Substitutions in a minibinder against a CheY-like receiver domain

The surface this binder covers is a stretch of helix with hydrophobic and aromatic side chains, together with the neighbouring strands and loops and several charged residues. It belongs to a CheY chemotaxis protein, or CheY-like receiver domain, from Rhodobacterales. Every structure and every effect on binding described here is computed by a predictive model, and none is measured.

The target sequence is: MNAHVPTPTAQNVLNIILIEDDDGDAKAVLRALSQSRIANPVHRMRDGIEALAFLRGEGATRPPEHYVVLLDINMPRMNGHEFMAELRNDPRLNRAVVFMLSTSRDETDIARAYDKNVAGYVLKGNAGMDFLRLINGVEHFWRIVVLPDMTQPGQPRGG

The starting minibinder, 90 residues long, is: SMLEEFNKALEEILEEAVGKGLSEEEIEKLIDEKMSKFEVDPEMRNALIKFFVYSAEEGDMGLGKIALNLMLQIIKRYPDEVLRHVKPKQ

In silico complex, binder last:
Amino acid sequence: MNAHVPTPTAQNVLNIILIEDDDGDAKAVLRALSQSRIANPVHRMRDGIEALAFLRGEGATRPPEHYVVLLDINMPRMNGHEFMAELRNDPRLNRAVVFMLSTSRDETDIARAYDKNVAGYVLKGNAGMDFLRLINGVEHFWRIVVLPDMTQPGQPRGG
Amino acid sequence: SMLEEFNKALEEILEEAVGKGLSEEEIEKLIDEKMSKFEVDPEMRNALIKFFVYSAEEGDMGLGKIALNLMLQIIKRYPDEVLRHVKPKQ
């Protein structure tokens, strides 16, 4: 077989790490992504502990090289602050782009506590269209900045 | 810094593009005007056009600002990668 010259998109696929304990909310987010024809792989984790183990390669499957985190503001076990601290203190994970999922805009105080460490927030209850409009808006920028050609591992970076 | 000036230009473009409901053609001109002190390569220019046109078509300044903040956070965490596409004009 011809080497499947990976289309650049196949090797530059952005993965979505969804940290959401509530099955209903997770299904709603997944449905919204599917309805917008977002084919990016989604890895659903129930809490920050599971997510960190996965991203650190402690699970059965290799973690994705390129990803964004969608973090439920109301997580059990490891709260969002603990997750963010672990993420930012790990040299392999500290560049991760994190977007908060919240139940209402009135939860902005919680989002402000994450202020310098997160990209923003999206309303879970109305999240499908608003979240998808947000992601679609930044998609092209994301592709050229975050998703470089993965066929060049080990290129020198400032990070 | 150069990225701080770049970020400020992005904020100004968003306010005008969404606030005035600019067309794609007007947005292209605005980007070229506000980014005139930078050398912005074709890939980045296209990505910015796509972002601001999408934001203007949605017409929601609140969502536009949230989306721009996502872009600004990416710039903060991937500065070298952005600098491959955006350089000061000397």

In the starting design, binder helix 3 lies along the target helix from R133 to I144. Binder helix 4 meets the same helix and reaches the target loops around R95 and A119, while the binder's following loop and helix 5 cover target I144, V145 and V146. Each step makes one substitution in the current lead, meaning the best design so far.

Is the A67L variant predicted to be a stronger binder than the starting design? Yes, stronger. In binder helix 4, alanine only grazes target L134 and V138, whereas leucine rests against L134. Binder L70 also gains contact with L134 as binder I66 slips away from it, and target R133 loses its packing with binder Y54 and its salt bridge with binder E58. The longer side chain probably fills hydrophobic space well enough to outweigh those losses. A67L is carried forward in the current lead.

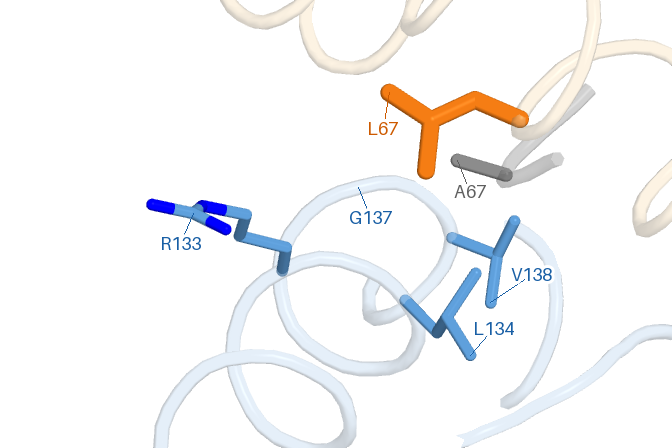
A67L is shown with target R133, L134, G137 and V138, with the old side chain in gray, the new one in orange and the target's residues in blue. Only one of the repeated predictions is pictured each time, with dashes for its possible hydrogen bonds; the text follows the consensus of the predictions, so the two can differ.

What is the verdict on K76N? Unfavorable: predicted binding is weaker, and the current lead stays. The lysine in binder helix 4 just brushes target K116, and asparagine makes no lasting contact with the target. Binder E58 even regains its salt bridge with target R133, so the contacts do not explain the decline. One possibility is that asparagine supports the helix less well than lysine.

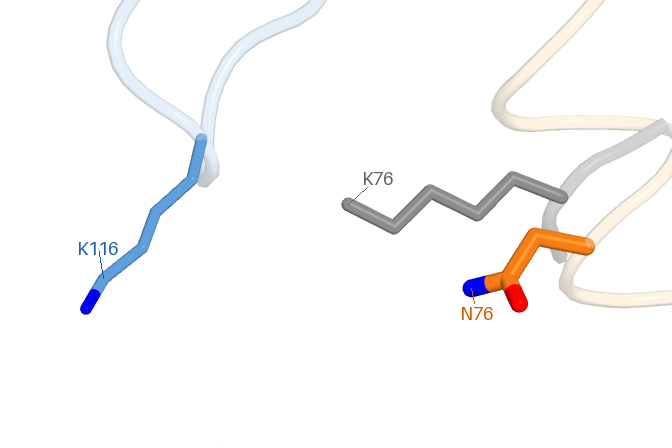
K76N is shown with target K116.

Should M44Y be considered a gain-of-binding variant? No, it is predicted to lose a great deal of binding, and it is set aside. In binder helix 3, methionine nestles against target F141 and I144. With tyrosine, the binder cannot be placed reliably on the target, so there are no new contacts to interpret. A plausible reading is that the site suits a slender, flexible side chain better than a rigid ring.

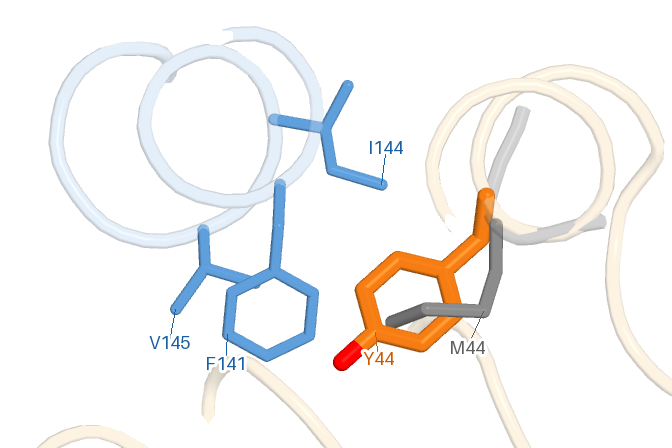
M44Y is shown laid onto the earlier design's pose, with target F141, I144 and V145.

Is modelled binding preserved, improved or reduced following E43D? It is preserved. Glutamate and aspartate both lie against target I144 from binder helix 3, and the variant adds a contact between binder I66 and target R112. Shortening this side chain while keeping its charge seems to matter little. With no clear gain, the current lead retains E43.

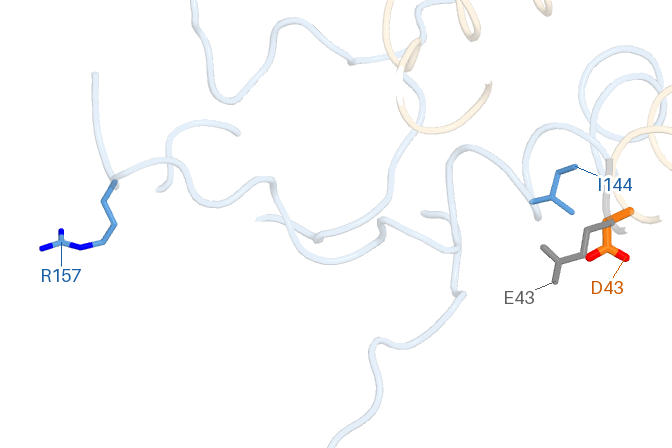
E43D is shown with target I144 and R157.

Does K87N count as affinity-enhancing, affinity-reducing or affinity-neutral in the prediction? It is neutral, and it is not carried forward. This position lies in a strand near the binder's C terminus, where neither lysine nor asparagine holds a contact with the target. Binder I74 picks up target V145, with no evident benefit. The lysine's charge appears to contribute little to the interface.

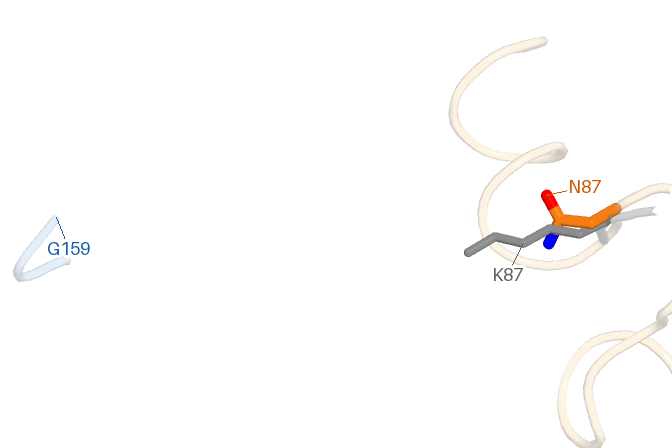
K87N is shown with target G159.

What is the call on M44W: keep, cut or indifferent? Cut, because predicted binding worsens sharply. The methionine it replaces sits against target F141 and I144, and the tryptophan variant yields no trustworthy arrangement of the complex. Tryptophan offers plenty of nonpolar surface, so hydrophobicity alone seems insufficient here. Taken with the tyrosine result, this suggests that shape and flexibility matter at this point in helix 3.

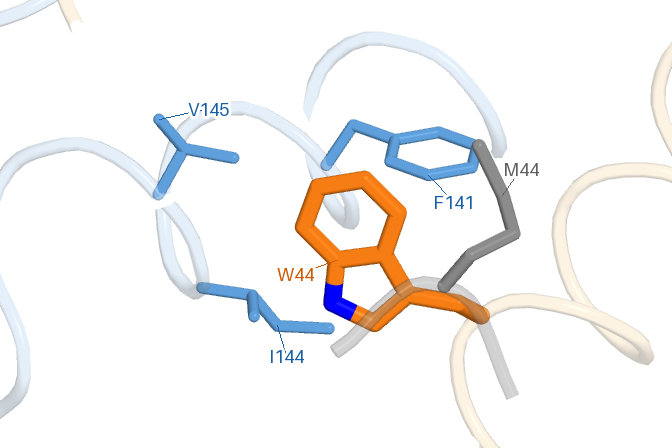
M44W is shown with target F141, I144 and V145.

Is the Y78H variant expected to bind more strongly than the current lead? No, more weakly, so Y78 stays. From the loop after binder helix 4, tyrosine lies against target R95, V145 and V146. Histidine keeps the valines and forms a hydrogen bond to target D149, but lets go of R95, while binder I74 gains target V145. The larger ring's contact with the arginine is probably worth more than the new hydrogen bond, which must compete with water.

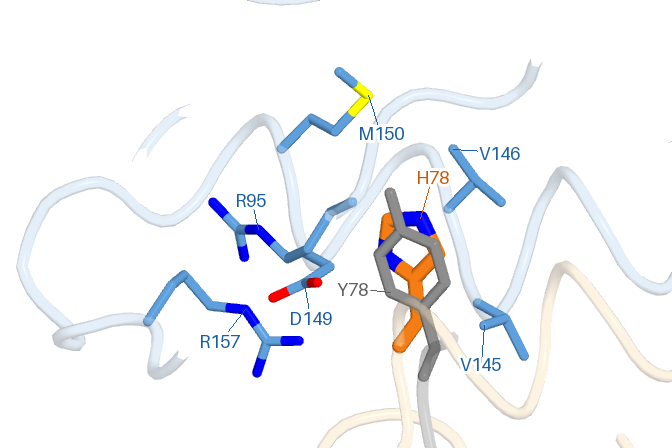
Y78H is shown with target residues including R95, V145, V146 and D149.

What is the binding verdict on M44P? Strongly unfavorable: computed binding is far weaker, and the substitution is dropped. Where methionine meets target F141 and I144, proline leaves the binder's placement uncertain. Proline lacks a backbone amide hydrogen and may distort helix 3, and it also lacks methionine's reach. Tyrosine, tryptophan and proline may all fall short because none reproduces the fit of a flexible, unbranched chain.

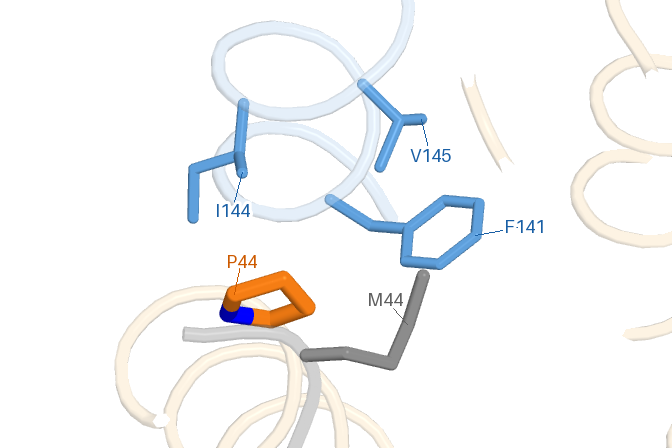
M44P is shown with target F141, I144 and V145.

Does I66F qualify as a gain-of-binding variant? No, it shows a large predicted loss, and the current lead is unchanged. In that lead, this isoleucine in binder helix 4 makes only glancing contact with target L134. Phenylalanine instead settles against target G120 and Y121, where a loop runs into a strand. The added contacts do not account for the loss, although a rigid nonpolar ring may be a poor partner for the polar backbone there.

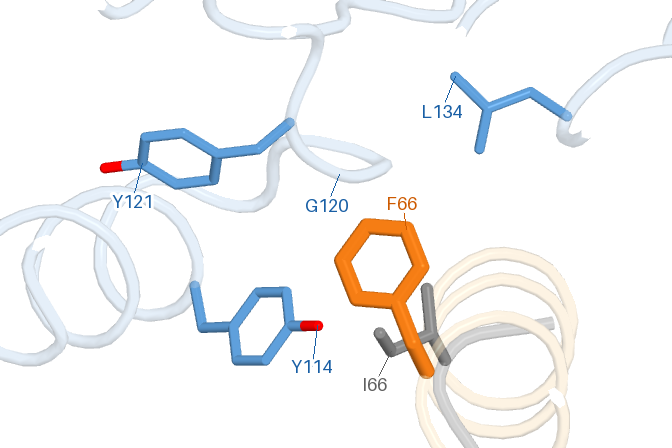
I66F is shown with target Y114, G120, Y121 and L134.

After L67V, is predicted binding preserved, improved or reduced? It is reduced, and L67 remains. Valine keeps leucine's contact with target L134 and adds target G137. Nearby, target V138 loses binder F51 and gains binder M71. The shorter, beta-branched side chain may rearrange the hydrophobic packing for the worse, and valine is also generally less suited to a helix than leucine.

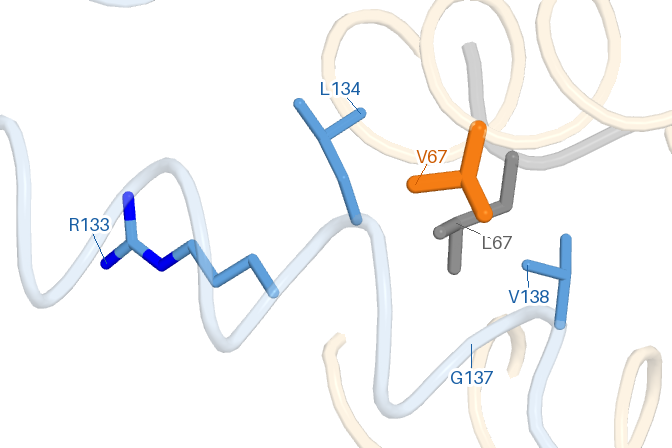
L67V is shown with target R133, L134, G137 and V138.

How should the modelled effect of A47V on affinity be categorised: enhancing, reducing or neutral? It is strongly reducing, so A47 stays. Alanine in binder helix 3 sits against the rings of target H140 and F141, and valine keeps both while also touching target I144. No lost contact explains the result. The helices may approach so closely here that valine's extra methyl groups crowd them, in which case touching more of the target does not mean fitting it better.

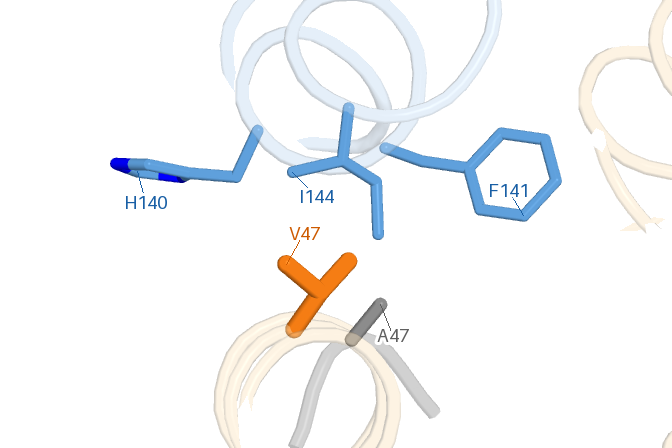
A47V is shown with target H140, F141 and I144.

Is Y78D one to keep, one to cut or a matter of indifference? Cut, since binding is predicted to be much worse. Aspartate in this binder loop loses tyrosine's contact with target R95 and scarcely reaches target V145 and V146. Binder E81 also loses its salt bridge to R95, and new contacts of E81 with target P148 and binder I74 with V145 do not compensate. Histidine keeps the valines and suffers less, which suggests that covering them matters alongside reaching R95.

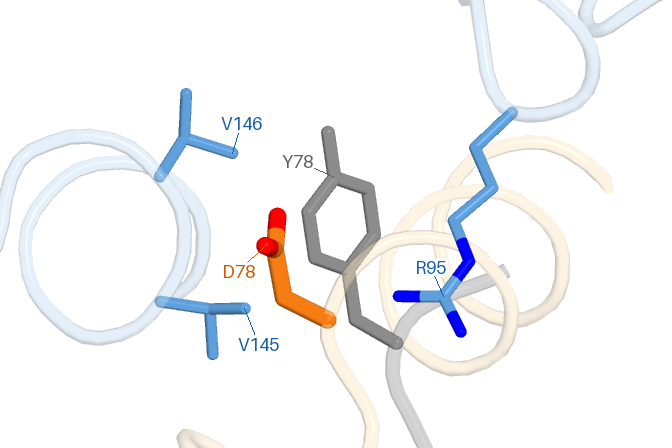
Y78D is shown with target R95, V145 and V146.

Does F51Y make a stronger predicted binder than the current lead? No, a weaker one, and it is not adopted. Phenylalanine in binder helix 3 presses on target V138, whereas tyrosine only skims target G137 and V138. Binder L67 and M71 take up contact with V138, and binder I74 with target V145, without making up the difference. The added hydroxyl is probably hard to accommodate in this nonpolar patch and may displace the ring.

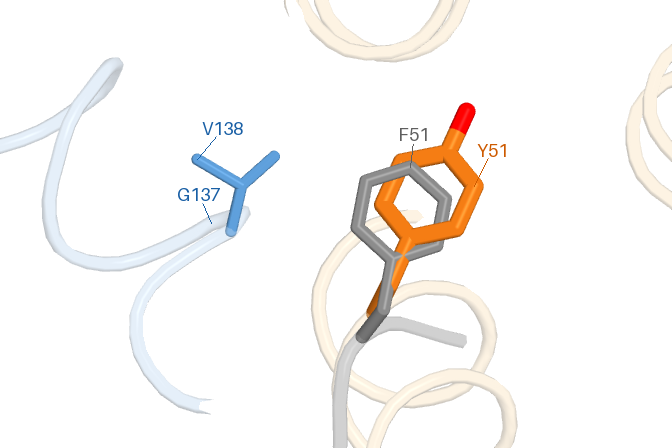
F51Y is shown with target G137 and V138.

What verdict does I66R receive? Favorable: modelled binding is stronger. In place of isoleucine's faint contact with target L134, arginine extends from helix 4 to lie against target Y121, hydrogen bond to its backbone and form a salt bridge with target D130. Binder L67 also gains target G137, and binder I74 gains target V145. Phenylalanine reaches Y121 too and fares badly, so the benefit likely comes from arginine's flexibility and polar interactions. I66R joins A67L in the current lead.

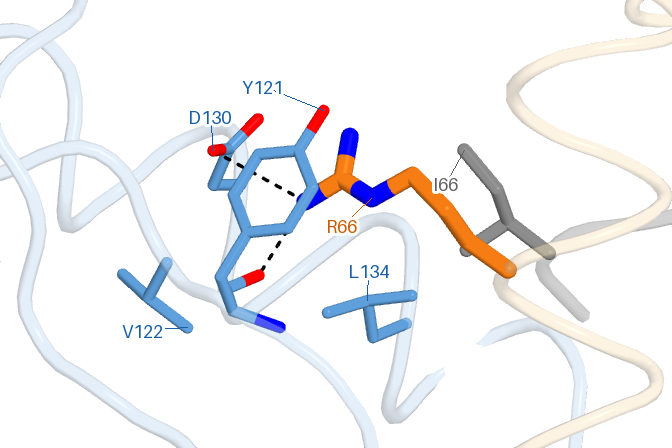
I66R is shown with target Y121, V122, D130 and L134.

Should L67G be regarded as a gain-of-binding variant? No, it is predicted to lose binding, and the current lead keeps L67. Leucine now contacts target L134 and G137, while glycine hardly reaches target L134 and V138, and binder L70 loses L134 as well. Binder F51 gains target G137, binder M71 gains V138, and binder D60 forms a salt bridge with target R133, but these do not offset the change. Glycine probably leaves the site underfilled, as alanine and valine seem to, and may also loosen helix 4.

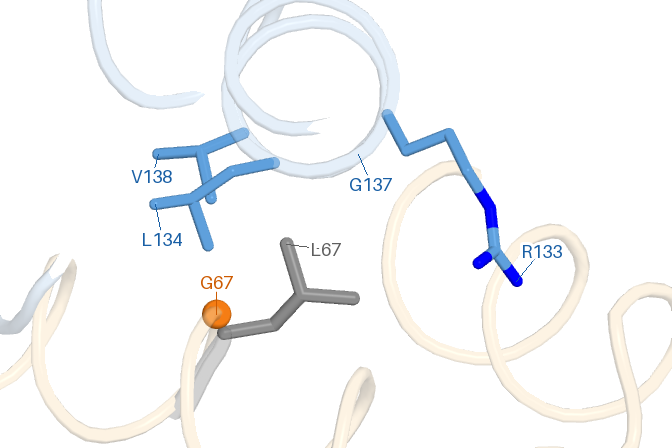
L67G is shown with target R133, L134, G137 and V138.

The best design overall carries A67L and I66R. It is predicted to bind far better than the starting design, and its interface is modelled with confidence.

Its sequence is: SMLEEFNKALEEILEEAVGKGLSEEEIEKLIDEKMSKFEVDPEMRNALIKFFVYSAEEGDMGLGKRLLNLMLQIIKRYPDEVLRHVKPKQ

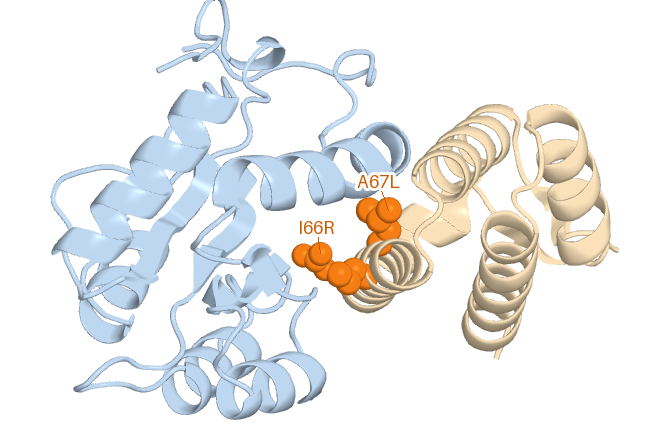
The whole final complex is shown with the target in pale blue, the binder in pale orange and the side chains that differ from the start as orange spheres.

The predictions favor a binder that covers the target helix from L134 to V146 with closely fitted nonpolar side chains. On the binder, that means leucine at 67 against target L134 and G137, phenylalanine at 51 against target V138, a small alanine at 47 against target H140 and F141, and a flexible methionine at 44 against target F141 and I144. Binder L70, M71, I74 and I75 complete this surface, although no step tests them. Around it, the predictions favor tyrosine at binder position 78, spanning target R95, V145 and V146, and arginine at binder position 66, pairing with target D130 and the backbone of target Y121.

The binder substitutions E43D and K87N make little predicted difference. What the predictions disfavor in the binder is an aromatic ring or proline at 44, extra bulk at 47, a hydroxyl on the ring at 51, phenylalanine at 66, a side chain smaller than leucine at 67, asparagine at 76, and a smaller polar or acidic residue at 78.